A cysteine in an exposed loop, flanked by leucines and prolines, marked the site on this target, the N-terminal domain of the thiol:disulfide interchange protein DsbD from Acidobacteriota. The binder was a nanobody. Every structure and outcome here was computed, and none came from an experiment.

Target: MEPAARGSSFQIAVVMNIRPGFHVNAREKSEEYLIATDLKAQLPSGFRSGEVVYPKGKLEAFAFSKKPLNVYQGTVILRLPVDALATAPPGEQHIPLKLRYQACSTELCLPPTTLPLDAAVNIAASASEARPAHSEIFSHR

Starting nanobody: QVQLQESGGGLVQAGGSLRLSCAASGSIADVNGMTWYRQAPGKQREWVATMFRTGIIFYASSVEGRFTLSRDNAKNTVYLQMNSLKPEDTAVYYCNLWDGWDTYWGQGTQVTVSS

Predicted structure:
């Protein structure tokens, strides 16, 4: 009896809706003392991720900083590519995530926040679907 | 792991002054920053002041000009000097320190300003 492997790729999208008048530091922060936007996942057994894809920030001038800061404003989408390995359990699976960010306005900076998030994904139980899911569309970066 | 303890709260008449301390159990020289916030009974937590490692400081508009944030790295202590106190400043005052993925919180100290 030959075991069937299950393999597929998907993306987890984290949508940040940043309140008007506020910004968060982009992943590529302008100054070492700033807390950058950072997304981490604790992947369960049977899953593997690529690196988080962060959008390019925008350089903005603020009165409290001598240098322009690289920031996110408005709606920002972070994407985590994930592979369901051949060993991934079938059914609804949950991938815990943490989002670290520091929000500031033109006049003030708040302490950084770590926000727990949960991504739900359904893994097909059928063994016959698994092997073709390791196609080239599952590349990292 | 860093533990924080606030002190210096108490009862003071309006117009008076208090100095709050936030003592850390470890070095504060390299943390990214530090913050004071306050919470009055039945109200949401209100940001008061932030200091970054570089010495850049921000104050809430409600306290600017009256409160001064400072630190003493040799004593691993952050201070909040509160002058010209008003009854509206009555709250439990909390400090925190943050560095990378870590945030450390104190237990709070009560400040009561009588009219």
């Amino acid at each position: 009896m030959e075991p069937a492997a299950r393999g597929s790729s998907f993306q987890i999208a984290v949508v940040m809706n940043i309140r008007p008048g506020f910004h968060v530091n982009a992943r590529e922060k302008s100054e070492e003392y700033l807390i950058a936007t950072d997304l981490k996942a604790q992947l369960p057994s049977g899953f593997r991720s690529g690196e988080v894809v962060y959008p390019k920030g925008k350089l903005e001038a603020f009165a409290f900083s001598k240098k322009p800061l690289n920031v996110y404003q408005g709606t920002v989408i972070l994407r985590l590519p994930v592979d369901a390995l051949a060993t991934a359990p079938p059914g609804e699976q949950h991938i815990p995530l943490k989002l670290r960010y520091q929000a500031c306005s033109t006049e003030l900076c708040l302490p950084p926040t770590t926000l727990p998030l949960d991504a739900a994904v359904n893994i097909a139980a059928s063994a016959s679907e698994a092997r073709p899911a390791h196609s080239e569309i599952f590349s990292h970066r | 792991q860093v533990q924080l303890q606030e002190s210096g709260g108490g009862l003071v008449q309006a117009g008076g002054s208090l100095r709050l301390s936030c003592a850390a159990s470890g070095s504060i020289a390299d943390v990214n920053g530090m913050t004071w916030y306050r919470q009055a009974p039945g109200k949401q937590r209100e940001w008061v002041a932030t200091m970054f490692r570089t010495g850049i400081i921000f104050y809430a508009s409600s306290v600017e000009g009256r409160f001064t944030l400072s630190r003493d790295n040799a004593k691993n202590t952050v201070y909040l000097q509160m002058n010209s106190l008003k009854p509206e400043d009555t709250a439990v005052y909390y400090c925190n320190l943050w560095d990378g993925w870590d945030t450390y919180w104190g237990q709070g100290t009560q400040v009561t300003v009588s009219s």

Numbering runs sequentially along each chain, with no antibody scheme. The cysteine, target Cys109, faced the binder's CDR2, as did target Tyr33, while CDR3 lay along target Arg100. Each step made swaps in the reference, meaning the best design up to then.

## Step 1: F52L, T54I, W98P

With F52L, T54I and W98P together, predicted affinity fell steeply, and no reliable complex emerged. In CDR2, Phe52 had sat against target Tyr33, Leu34, Gln102 and Cys109, and Thr54 against Tyr33. CDR3's Trp98 had covered target Ile35, Gln102, Pro111 and Pro112. Losing both aromatics probably hurt, but the blame could not be divided.

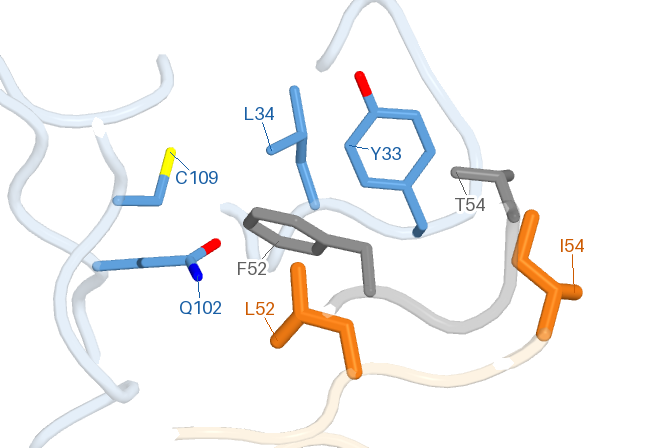
F52L and T54I near target Tyr33, Leu34, Gln102 and Cys109, with old side chains gray, new ones orange and target residues blue. The close-ups each come from a single predicted structure, whose polar contacts are dashed; the text goes by what most predictions agree on, which may be fewer bonds.

## Step 2: F52Y, W98Y, G100I

Introducing F52Y, W98Y and G100I sharply lowered predicted affinity, leaving the binder's placement uncertain. The backbone of CDR3's Gly100 had hydrogen-bonded to target Arg100. Isoleucine might have restricted that loop, though either tyrosine could also have been responsible.

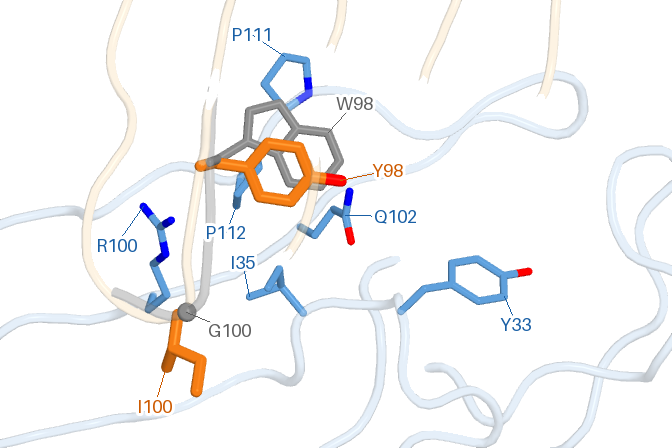
W98Y and G100I with target Tyr33, Ile35, Arg100, Gln102, Pro111 and Pro112.

## Step 3: N32D

N32D was evaluated next and came out a far looser predicted binder, with no dependable pose. Asn32 in CDR1 had hydrogen-bonded to the backbone of target Tyr33 and rested on Ile35. Aspartate has the same shape but is charged and cannot donate a hydrogen bond, which may explain the loss.

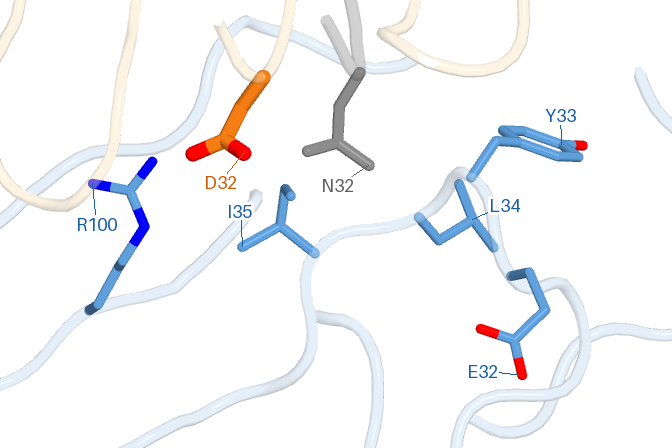
N32D beside target Glu32, Tyr33, Leu34, Ile35 and Arg100.

## Step 4: F52Y

For F52Y alone, modelled binding showed a large loss, and the complex could not be placed with confidence. The only addition was a hydroxyl, so the space between target Tyr33, Leu34, Gln102 and Cys109 seemed to suit an unadorned ring.

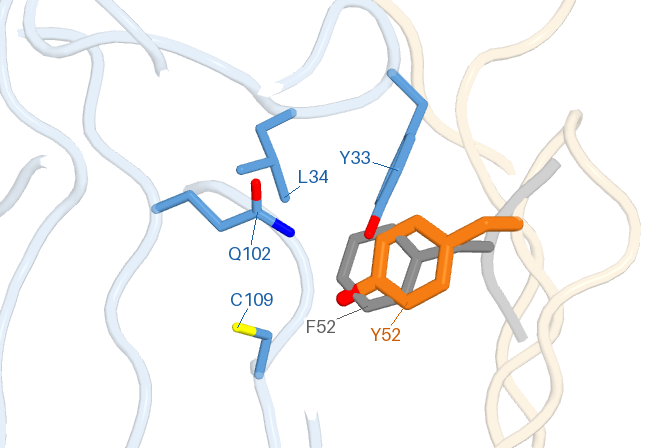
F52Y among target Tyr33, Leu34, Gln102 and Cys109.

## Step 5: N96I

N96I gave a better predicted binder and became the reference. Asn96, at the base of CDR3, had made no consistent contact, whereas isoleucine just grazed target Pro111. A nonpolar neighbour should suit a proline ring, but so light a touch hardly explained the gain.

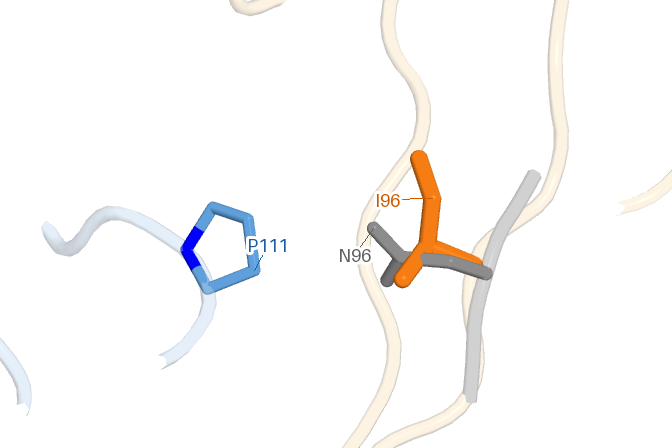
N96I next to target Pro111.

## Step 6: F58H

After F58H, predicted affinity declined. Phe58 in CDR2 had spanned target Phe64, Glu107, Leu108 and Cys109, but the smaller, more polar histidine kept only Phe64. The binder's Asp99 gained a backbone hydrogen bond to target Arg100.

Meanwhile, the binder's Trp47 and Thr50 lost their hydrogen bonds to the target's Cys109 backbone, and Trp47 came off target Leu110. I will call this set of contacts the Cys109 clamp.

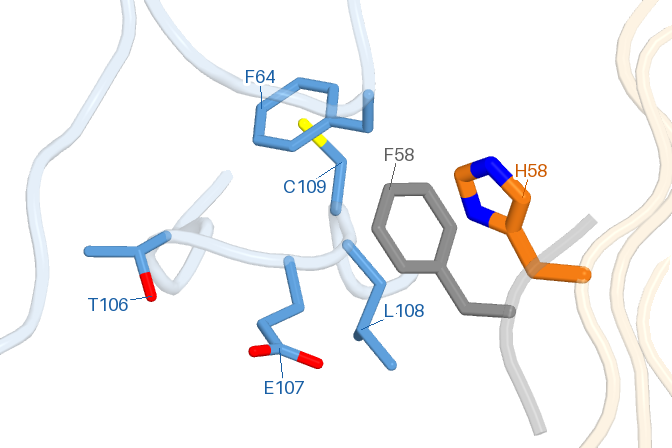
F58H facing target Phe64, Thr106, Glu107, Leu108 and Cys109.

## Step 7: W98E

Putting in W98E cut predicted affinity drastically, and no trustworthy pose remained. The binder's tryptophan had covered a mostly nonpolar patch of target Ile35, Pro111 and Pro112. Glutamate presumably left that patch bare and brought an unwelcome charge, despite target Arg100 being nearby.

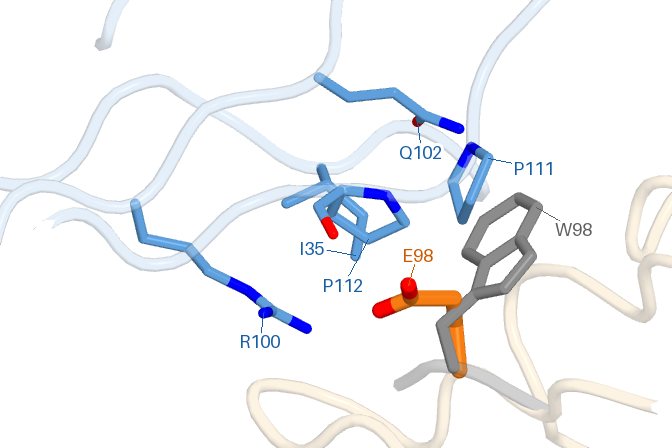
W98E laid onto the earlier design's pose, with target Ile35, Arg100, Gln102, Pro111 and Pro112.

## Step 8: F52Y, F58Q, I96N

Combining F52Y, F58Q and the reversion I96N made a much looser predicted binder. The binder's Tyr52 kept target Tyr33 and hydrogen-bonded to the Cys109 backbone, but lost Gln102. Its Gln58 traded the ring's broad contact for a hydrogen bond to the target's Glu107 backbone, and its Asn96 lay against target Pro111.

The binder's Asp99 bond to Arg100 appeared again, and the clamp was lost. The new polar contacts apparently could not make up for what had gone.

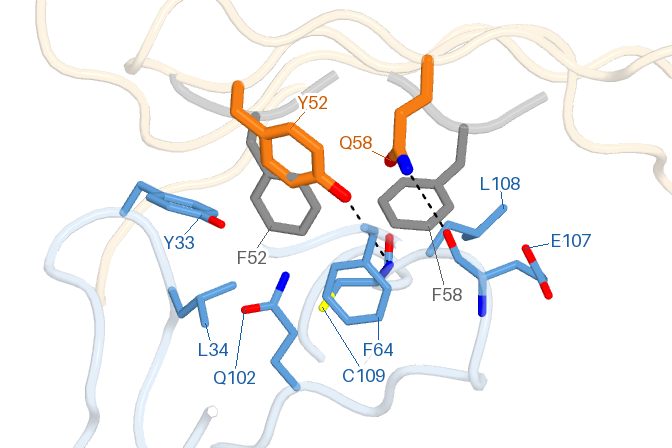
F58Q and F52Y with target Tyr33, Leu34, Phe64, Gln102, Glu107, Leu108 and Cys109.

## Step 9: F52Y, F58I, I96N

With F52Y, F58I and I96N, computed binding again suffered a large loss. The binder's Tyr52, Asn96 and Asp99 behaved as in the previous step, and the clamp was gone. Its Ile58 only brushed target Phe64 and Glu107, suggesting that being nonpolar did not give it the ring's reach, though the other swaps clouded the comparison.

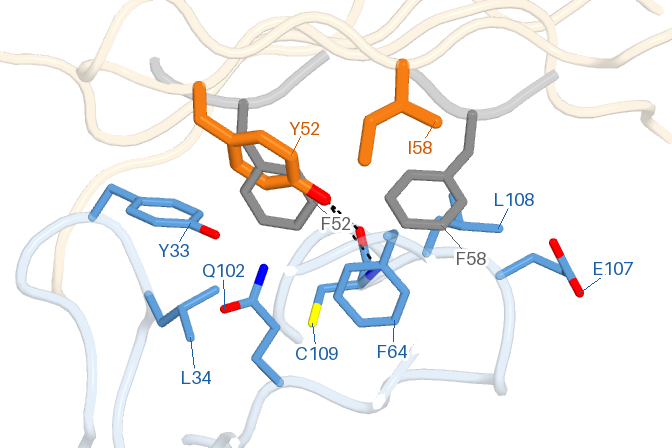
F52Y and F58I with target Tyr33, Leu34, Phe64, Gln102, Glu107, Leu108 and Cys109.

## Step 10: T54P

T54P made a worse predicted binder. Proline still lay against target Tyr33, the binder's Ile96 settled onto target Pro111, and its Asp99 and Trp101 gained backbone hydrogen bonds to target Arg100 and Thr114, respectively. Yet the clamp was lost, perhaps because proline's rigid backbone distorted CDR2.

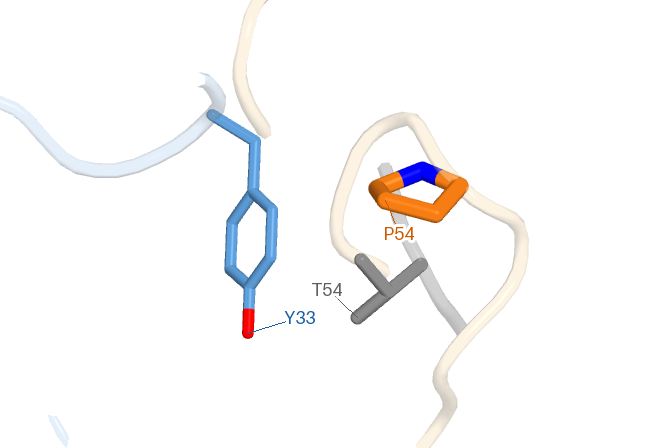
T54P against target Tyr33.

## Step 11: T50V, W98V, G100D

Under T50V, W98V and G100D, predicted affinity dropped far below the reference, with no credible pose. The swaps removed the hydroxyl with which CDR2's Thr50 could bond to target Cys109, shrank the cover over the target's prolines, and replaced a flexible glycine beside target Arg100. Any of these could have mattered.

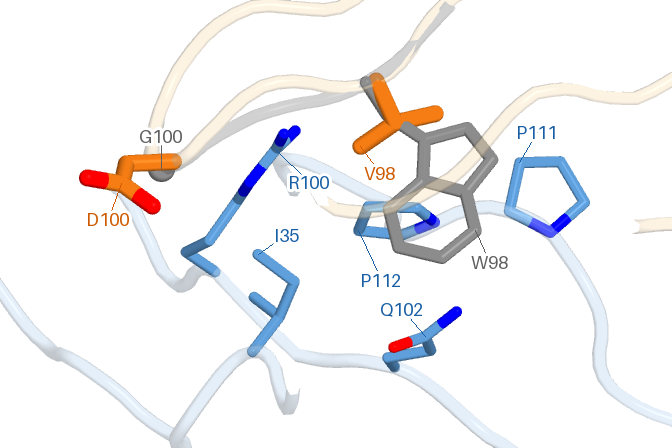
W98V and G100D laid onto the earlier design's pose, with target Ile35, Arg100, Gln102, Pro111 and Pro112.

## Step 12: T50K

Introducing T50K greatly reduced predicted affinity, and the binder found no convincing position. Its Thr50 had both touched target Cys109 and bonded to that residue's backbone. A long, charged lysine probably did not fit so close an approach.

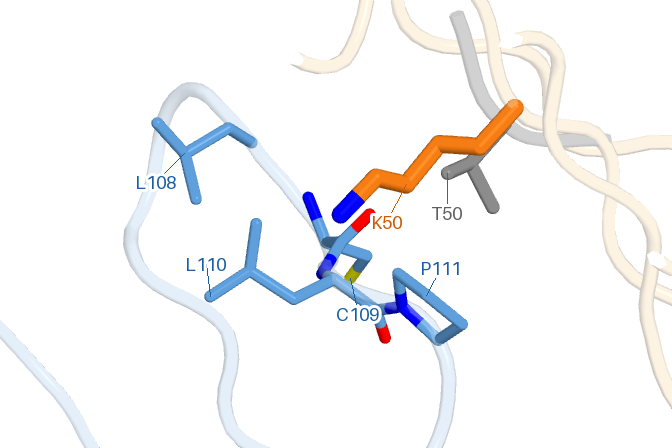
T50K laid onto the earlier design's pose, with target Leu108, Cys109, Leu110 and Pro111.

## Step 13: F52S

F52S was tested and proved a far looser binder in the prediction, again without a reliable pose. Serine likely left a gap where the binder's ring had met target Tyr33, Gln102 and Cys109. Together with F52Y, this pointed to a narrow preference for phenylalanine.

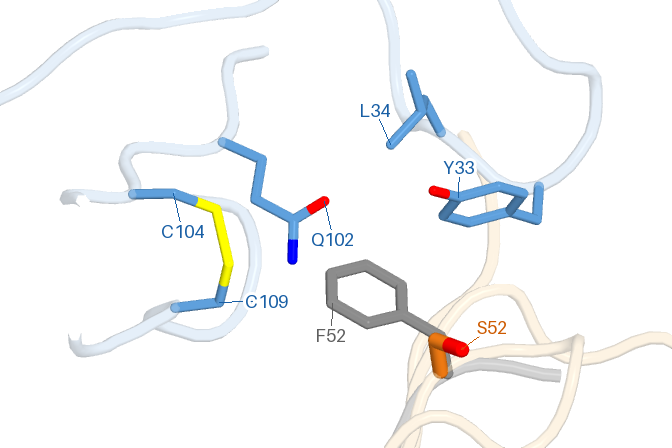
F52S laid onto the earlier design's pose, with target Tyr33, Leu34, Gln102, Cys104 and Cys109.

## Step 14: R53H, T54V, W101S

For R53H, T54V and W101S, the result was a gain in predicted binding, and all three joined N96I in the reference. CDR2's Arg53 had only skimmed target Glu32 and Tyr33, whereas histidine hydrogen-bonded to Glu32 and lay against Tyr33. The binder's Val54 kept threonine's contact with Tyr33.

CDR3's Trp101 had bonded to target Asp38 and lain across it, Lys40, Lys98, Leu99, Arg100 and Thr114, while serine merely grazed Arg100. Elsewhere, the binder's Phe52, Ile56 and Ile96 settled against target Leu34, Phe64 and Pro111, respectively, and its Trp98 left target Gln102. No swap could be credited alone, but Trp101's broad footprint was dispensable in this combination.

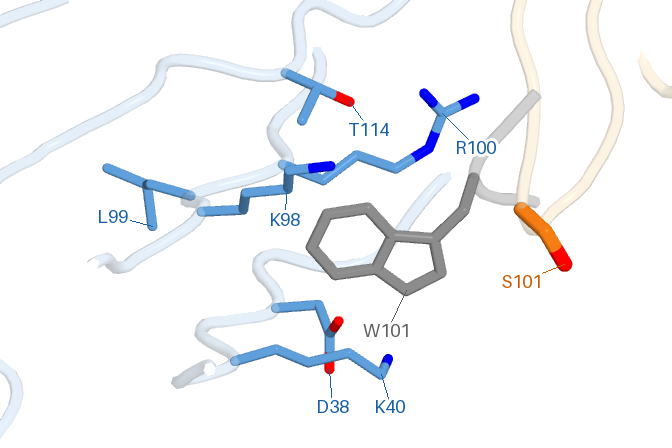
W101S with target Asp38, Lys40, Lys98, Leu99, Arg100 and Thr114.

## Step 15: F58K

F58K produced a worse predicted binder. Lysine made only glancing contact with target Glu107, gave up Phe64, Leu108 and Cys109, and the clamp was lost. An opposite charge near the glutamate seemed a poor substitute for the ring.

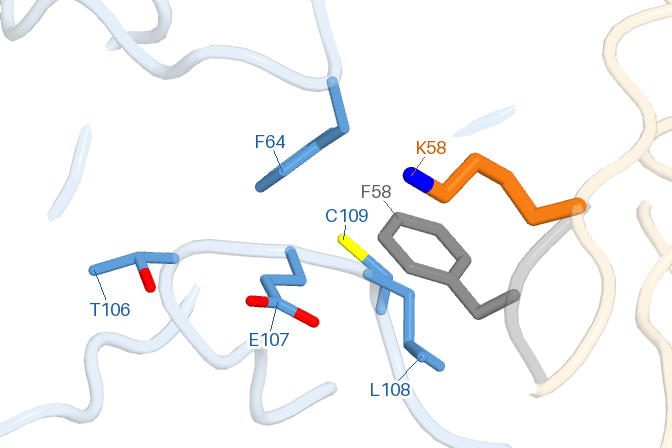
F58K facing target Phe64, Thr106, Glu107, Leu108 and Cys109.

## Step 16: V54S

With V54S, predicted affinity went down. Serine still touched target Tyr33, but the binder's neighbouring His53 lost both that contact and its hydrogen bond to target Glu32. Valine's branched side chain may have helped hold this turn in place.

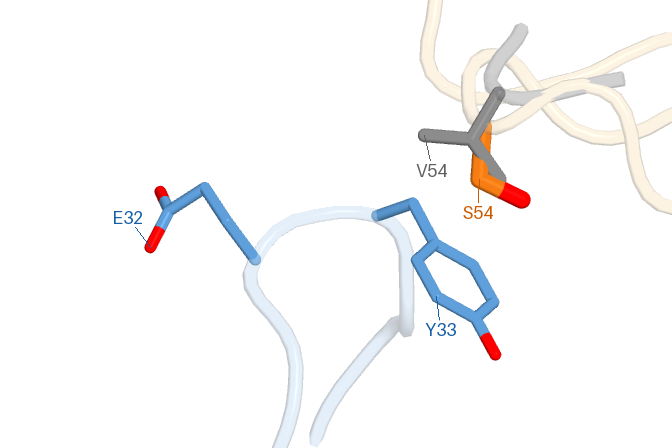
V54S near target Glu32 and Tyr33.

## Step 17: V54G

Introducing V54G lowered predicted affinity by a wide margin. Glycine had no lasting contact with target Tyr33, and the clamp was lost too. Removing the side chain probably both uncovered the tyrosine and loosened CDR2.

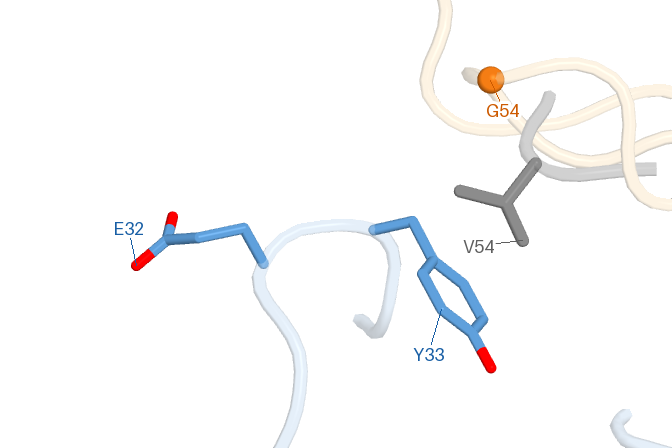
V54G near target Glu32 and Tyr33.

## What the predictions favor

The best design came from step 14 and carried R53H, T54V, N96I and W101S. It was predicted to bind far better than the starting nanobody, with moderate confidence in the modelled interface.

Final nanobody: QVQLQESGGGLVQAGGSLRLSCAASGSIADVNGMTWYRQAPGKQREWVATMFHVGIIFYASSVEGRFTLSRDNAKNTVYLQMNSLKPEDTAVYYCILWDGSDTYWGQGTQVTVSS

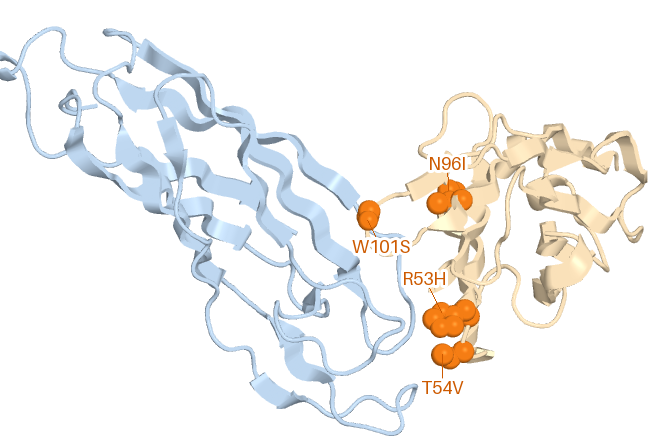
The whole final complex, with the target pale blue, the binder pale orange and side chains that differ from the start as orange spheres.

Along the target's Cys109 loop, the predictions favored binder Trp47 and a small hydroxyl-bearing Thr50 bonding to the backbone, with plain phenylalanine rings at binder positions 52 and 58. Over target Ile35, Pro111 and Pro112 they favored the broad face of Trp98, with nonpolar Ile96 alongside. Around target Glu32 and Tyr33, the preferred binder had a neutral amide at 32 and a small branched side chain at 54, with His53 as part of the best combination. Target Arg100 was held largely by the CDR3 backbone, and the best design needed no large side chain at 101.

The models argued against charges at binder positions 32, 50, 58 and 98, tyrosine or serine at 52, histidine at 58, and proline, serine or glycine at 54. Above all they favored keeping the hold on the Cys109 backbone, since every variant that gave it up fared worse, whatever hydrogen bonds it gained elsewhere.